# A nanobody interface on the ribonuclease P protein

A helical phenylalanine, flanked by the aliphatic side chains of a β-sheet and a rim of arginines, marks the binding site on the ribonuclease P protein component from Alcanivoracaceae.

Target sequence: MSDTAPDFRFRRENRLLTPADFQRVFDQARYRAGSRHFLFLAIENPLAVHRLGLVIPRKRARRAVDRARVKRQLRESFRHRPDILRGLDVVVLLRGGLSDPDPAELRTEVDDLWDKLLAKRTRA

Starting nanobody: EVQLLESGGGEVQPGGSLRLSCAASGFTISGTIMSWYRQAPGKQREWVSVIFSDSVPDYAESVKGRFTISRDNAKNTLYLQMSSLRAEDTAVYYCVRHTLEFLGGTLLMDSYWGQGTLVTVKP

The predicted pose of the binder on its target:
């Protein structure tokens, strides 16, 4: 086995799981950032972990492949930032009305949003 | 029936100001997440600004410091105050409402778009 890539897993403890979890973030978000495709909302949690909840557009179109790609990129970006996201509950809302996203543009957009969100946390 | 009706567009000189209004009906804007988008001729829709449920705003870098999003809950109206307008701000501007619904343990989002109002910044 010659390949030793980092193993960043998106575990169950890193997910917002209940409607109450999501509602708390919506009602009490301290840090917020918006972009073309996303709204990020975040609040501190008392846990030693970071947690992510995803909100996707209602399935009115049959573009599940594009949605799955976006969800994967969000989860990959999230799990590669455990140190700087520690103690945050984050809800990511994917906006409706999207055209087919360029994967490179989407990655840049997501990375910029994390930076914007964390800058707001540092100054709080 | 949910409706969003934008108004306040028109022609303006560079450096000028306009205030866009978005009158909402069929729902109460208080506590909602709303956005402004714009579309220049031949271009894709571009995000301009968002106002979060607690009325905290955020802006695209290209308009930060020049545009202000706000809402008046008593009038059920969203605003975009635009100043220091430039030729590149010429576009149709859209008001957008974002809604969330819990359904079978899944959180779903819909976006409702207004008809748009044209802003033209003359050379």

All structures and binding effects described here come from computation rather than experiment. Residues are numbered sequentially along each chain, not by an antibody scheme. Each candidate makes one substitution in the parent sequence, the best binder up to that point.

## CDR3, CDR1 and the hydrophobic face

H98Q alters a CDR3 histidine that only grazes target Leu39 and Arg95. Predicted binding is unchanged, and the parent sequence stands. Gln98 finds no lasting partner, and although binder Ser35 loses its hydrogen bond to target Arg95, the histidine itself seems to contribute little.

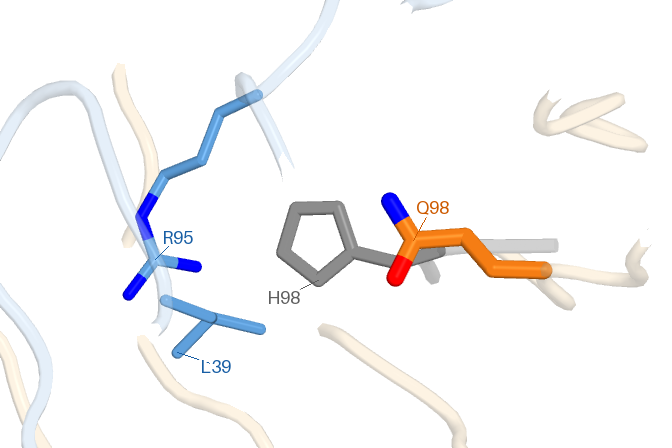
H98Q near target Leu39 and Arg95, with the old side chain gray, the new one orange and target residues blue. The close-ups each come from a single predicted structure, whose polar contacts are dashed; the description keeps to bonds found in a majority of the models.

L107F replaces a CDR3 leucine resting against target Phe22, Phe26 and Val55. The candidate comes out ahead in the prediction and becomes the parent sequence. Phe107 meets target Pro19 and Phe22, while binder Ile33 gains target Phe26 and binder Leu100 gains target Val55. The benefit may lie in this wider repacking as much as in the ring itself.

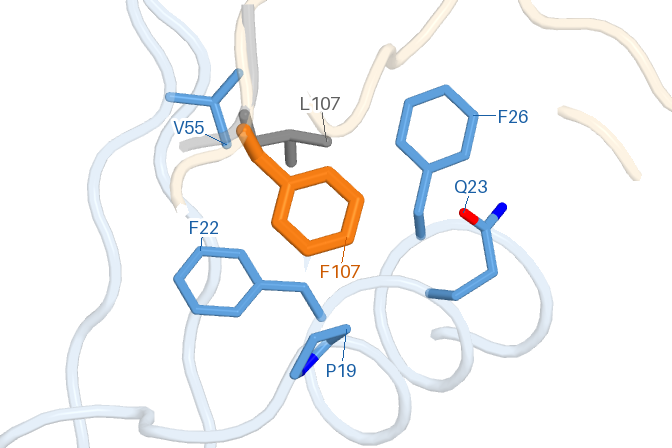
L107F among target Pro19, Phe22, Phe26 and Val55.

In CDR1, I33V trims a carbon from the isoleucine now touching target Phe26. Predicted binding is sharply reduced, so Ile33 stays. The model cannot place this binder reliably. The isoleucine's extra reach may matter, but a single contact hardly explains so large an effect.

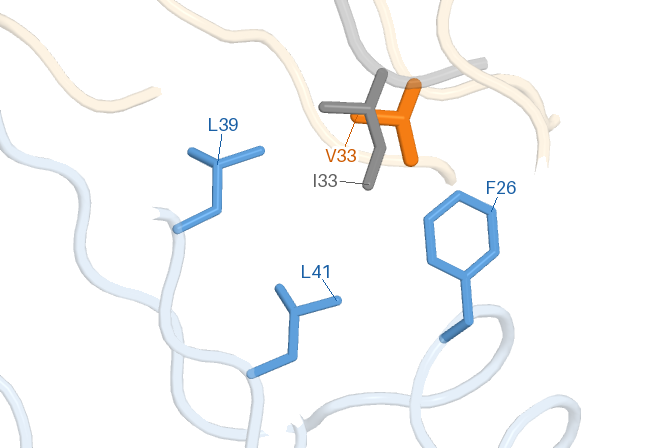
I33V beside target Phe26, Leu39 and Leu41.

M109Y changes a CDR3 methionine that lies against target Leu93 and Arg95 and forms main-chain hydrogen bonds with Ile56 and Arg58. This candidate is predicted to bind more weakly and is set aside. Tyr109 keeps those bonds and contacts target Val55, Pro57 and Leu93, but not Arg95. A rigid ring probably fits this surface less well than a flexible chain.

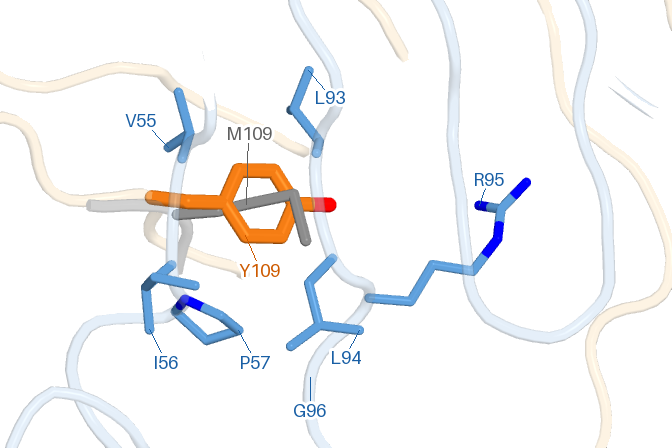
M109Y with target Val55, Pro57, Leu93 and Arg95.

## CDR2 and the tip of CDR3

P57K replaces a CDR2 proline that has no persistent contact with the target. Predicted binding is improved, and the lysine is carried forward. It has no stable partner either, but binder Gln44 regains a hydrogen bond to target Arg36, and binder Asp54 settles against target Arg32. The gain is presumably indirect, perhaps because removing proline frees the backbone.

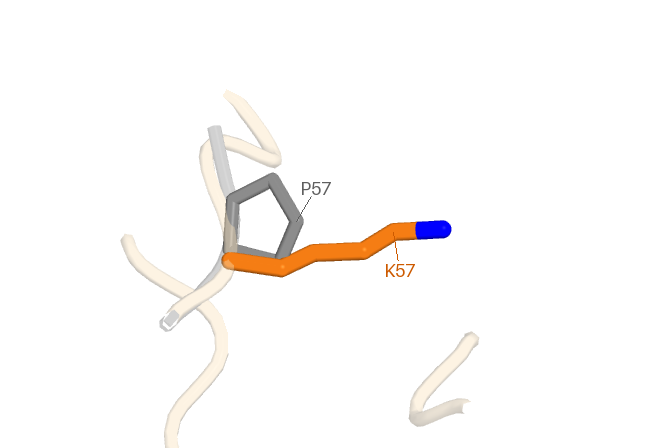
P57K, with no target residue near enough to be drawn.

G105F adds an aromatic ring at a CDR3 glycine that likewise makes no sustained contact. By the model, the candidate is far less likely to bind, and glycine is retained. No dependable complex emerges. The ring may crowd the target, or the loop may need backbone angles that glycine adopts most easily.

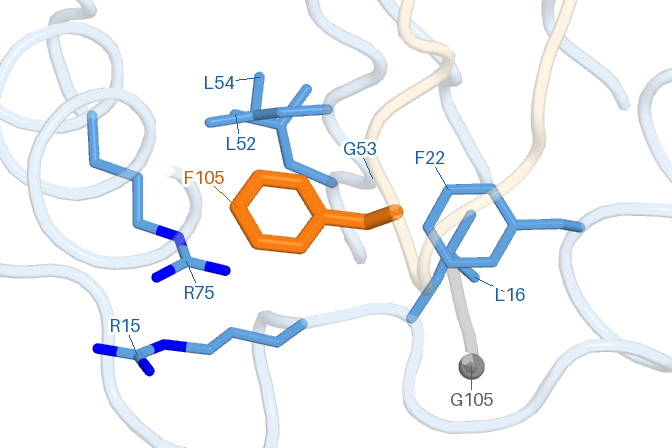
G105F laid onto the earlier design's pose, near target Leu16, Phe22, Leu54 and Arg75.

F52L exchanges the CDR2 phenylalanine that contacts target Arg32, Ala33, Leu39 and Leu41. The candidate is predicted to bind much more tightly and takes over as the parent sequence. The binder shifts, with Leu52 now against target Phe26 and Leu41, and binder Val56 reaching target Ala29. Binder Ser35 and Tyr37 give up their hydrogen bonds to target Arg95, and Tyr37 bonds instead to the backbone of target Gly96. A smaller nonpolar side chain plausibly lets the whole face seat better.

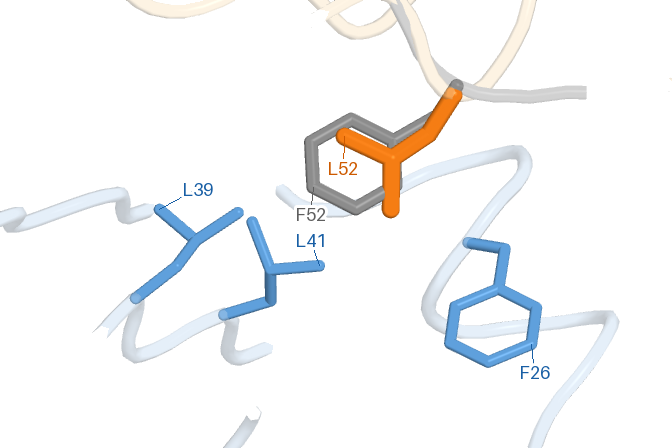
F52L with target Phe26, Leu39 and Leu41, the old binder laid onto the new pose.

## CDR3 along the target strand

F107L restores leucine where the ring now touches target Pro19, Phe22, Phe26 and Val55. The prediction puts it level with the parent sequence, which keeps Phe107. Leu107 loses Pro19 but preserves the other contacts, along with main-chain hydrogen bonds to target Leu54 and Ile56. The earlier advantage of phenylalanine thus appears to depend on the surrounding sequence and pose.

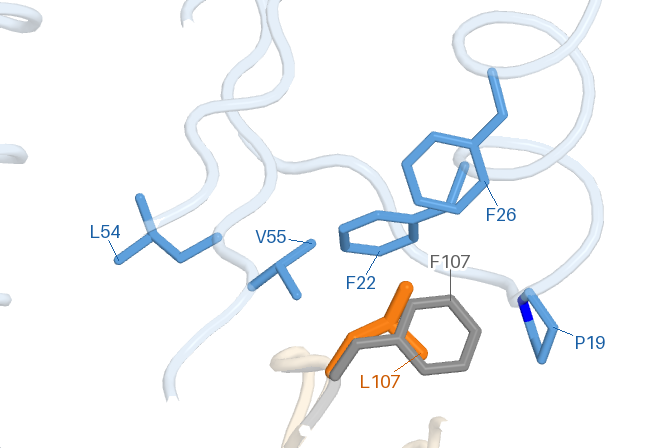
F107L among target Pro19, Phe22, Phe26 and Val55.

L108E puts a carboxylate in place of a leucine lying against target Arg58. Predicted binding is essentially unchanged, and the substitution is not kept. Glu108 maintains that contact and adds a salt bridge to target Arg67, whose value may be offset by the cost of stripping water from the charges.

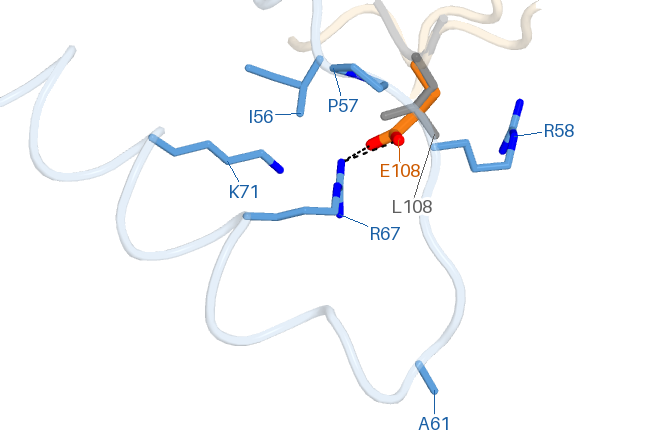
L108E near target Arg58, Arg67 and Lys71.

D110Q neutralizes an aspartate that forms a salt bridge with target Arg58. The candidate comes out neither ahead nor behind in the prediction, so Asp110 remains. Gln110 merely brushes the arginine. Binder Glu101 also pairs with Arg58, which may make the aspartate dispensable.

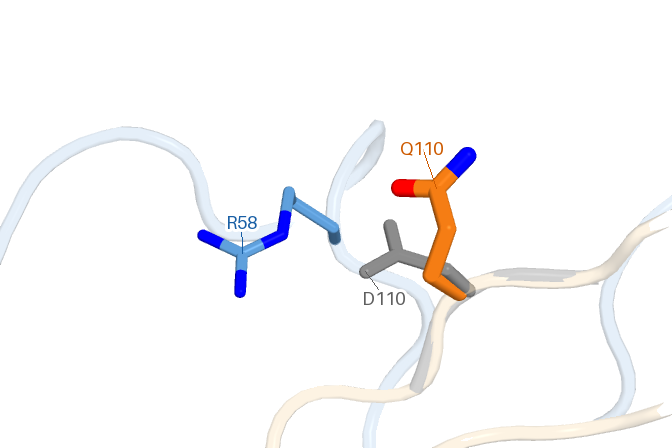
D110Q beside target Arg58.

M109G removes the side chain that now spans target Val55, Pro57, Leu93 and Arg95. Predicted binding falls steeply, and methionine is kept. No credible bound arrangement is found. Glycine probably leaves a hydrophobic gap and loosens the backbone that pairs with the target strand. Taken with the tyrosine result, this suggests a need for bulk of an adaptable shape.

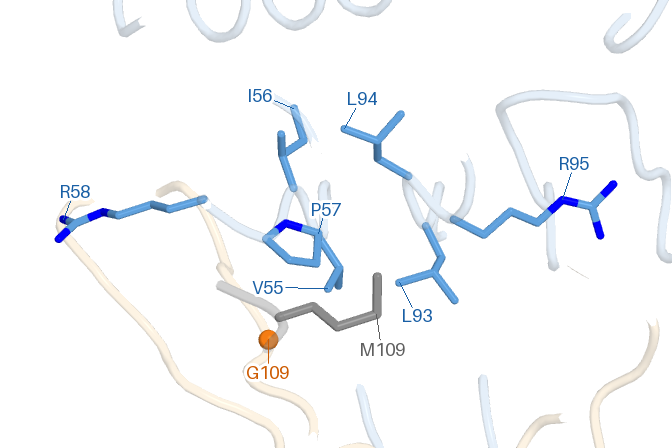
M109G with target Val55, Pro57, Leu93 and Arg95.

L100M lengthens a CDR3 side chain that leans on target Phe26. By the model, binding is about as likely as before, and Leu100 stays. Met100 also reaches target Val55, but binder Phe107 loses Phe26, so packing seems to be redistributed rather than increased.

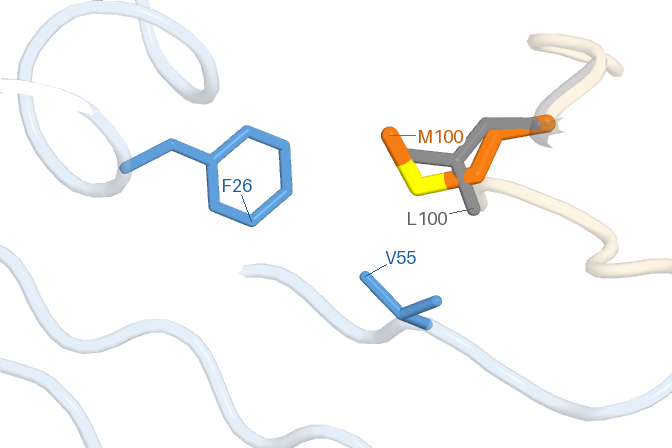
L100M beside target Phe26 and Val55.

## CDR2 beside the target helix

S55R introduces a positive charge at a serine in glancing contact with target Asp27 and Arg32. Predicted binding holds steady, and the parent sequence is retained. Arg55 remains just as loosely associated with both and forms no salt bridge to the aspartate, suggesting that it mostly faces solvent.

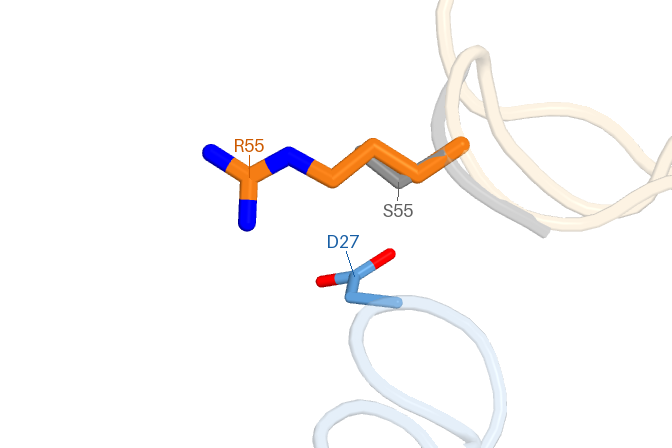
S55R near target Asp27.

L52R places the same charge where leucine meets target Phe26 and Leu41. This candidate comes out far behind in the prediction and is discarded. Its position on the target is uncertain, but burying a guanidinium group among nonpolar side chains is likely to be costly.

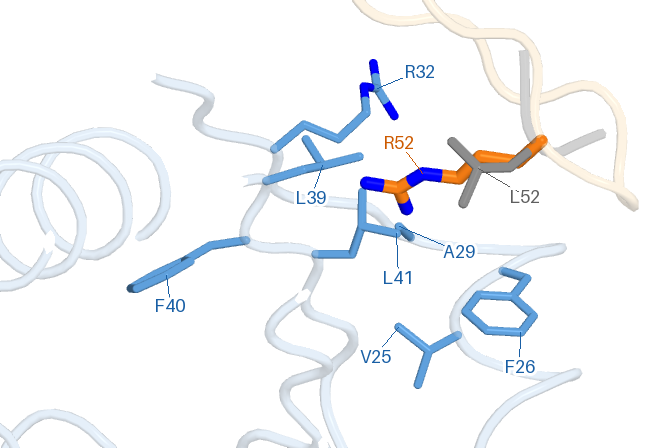
L52R laid onto the earlier design's pose, near target Phe26, Arg32, Leu39 and Leu41.

## CDR3 at the basic rim

T106N replaces a threonine that touches target Leu54 and Ile56 and hydrogen-bonds to Lys71. Predicted binding is unchanged, and Thr106 is retained. Asn106 only skims target Leu54, Lys71 and Arg75, and binder Met109 loses target Arg95. The contacts do not explain why these losses are tolerated.

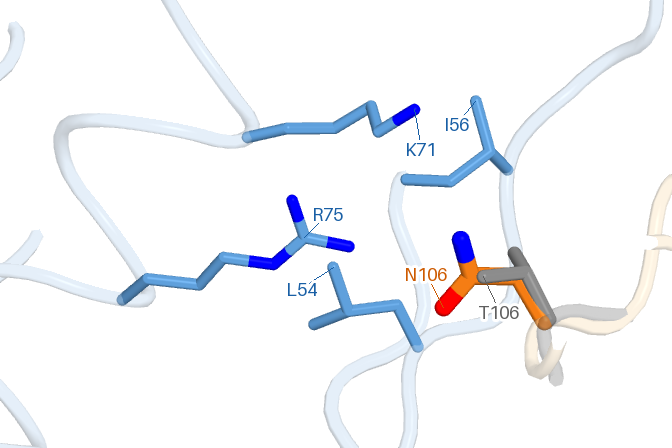
T106N with target Leu54, Ile56, Lys71 and Arg75.

L108I moves the branch point of the leucine lying along target Arg58. The candidate is predicted to bind about as tightly as the parent sequence and is not adopted. Ile108 keeps the same contact, although binder Met109 loses target Leu93. Since glutamate also serves here, the position appears permissive.

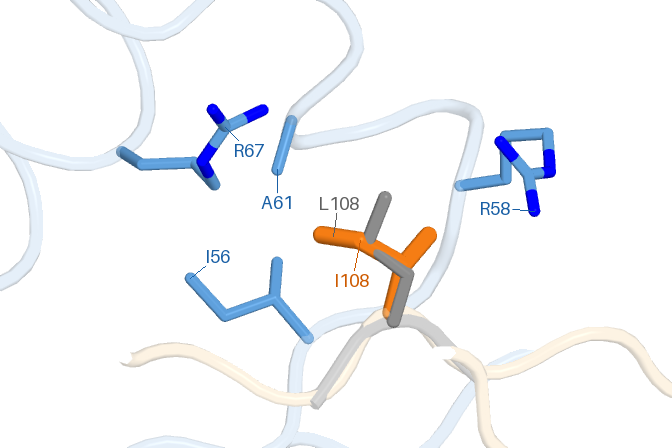
L108I near target Ile56, Arg58, Ala61 and Arg67.

## The interface as a whole

The best design overall is F52L+P57K+L107F, which has a confidently modelled interface and is predicted to bind much more tightly than the starting nanobody.

Final sequence: EVQLLESGGGEVQPGGSLRLSCAASGFTISGTIMSWYRQAPGKQREWVSVILSDSVKDYAESVKGRFTISRDNAKNTLYLQMSSLRAEDTAVYYCVRHTLEFLGGTFLMDSYWGQGTLVTVKP

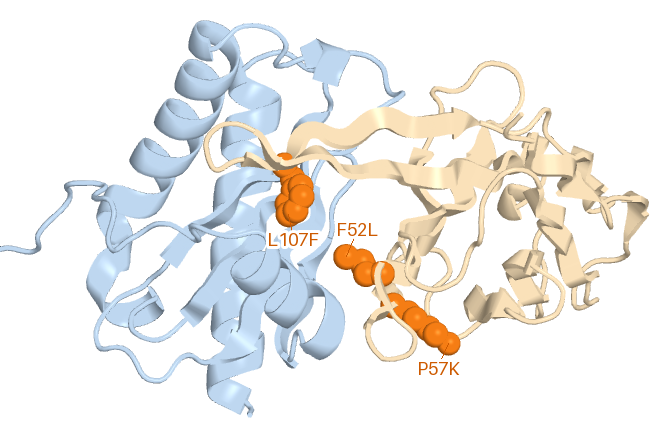
The final complex, with the target pale blue, the binder pale orange and the side chains of F52L+P57K+L107F as orange spheres.

The predictions favor a binder that surrounds target Phe26 with nonpolar side chains from positions 52, 100 and 107, and pairs the backbone of residues 107 and 109 with target Leu54, Ile56 and Arg58. Among the binder residues tried, leucine is preferred at 52, methionine at 109, isoleucine at 33, glycine at 105 and lysine at 57. In the final pose, position 107 accepts phenylalanine or leucine, and position 100 leucine or methionine.

Changing the charge at binder positions 55, 108 or 110 makes little predicted difference, even when a salt bridge is made or broken. The model disfavors arginine at 52, a bulky ring at 105 or 109, and shortened side chains at 33 or 109. Hydrophobic fit at the centre appears to count for more than added charge at the rim.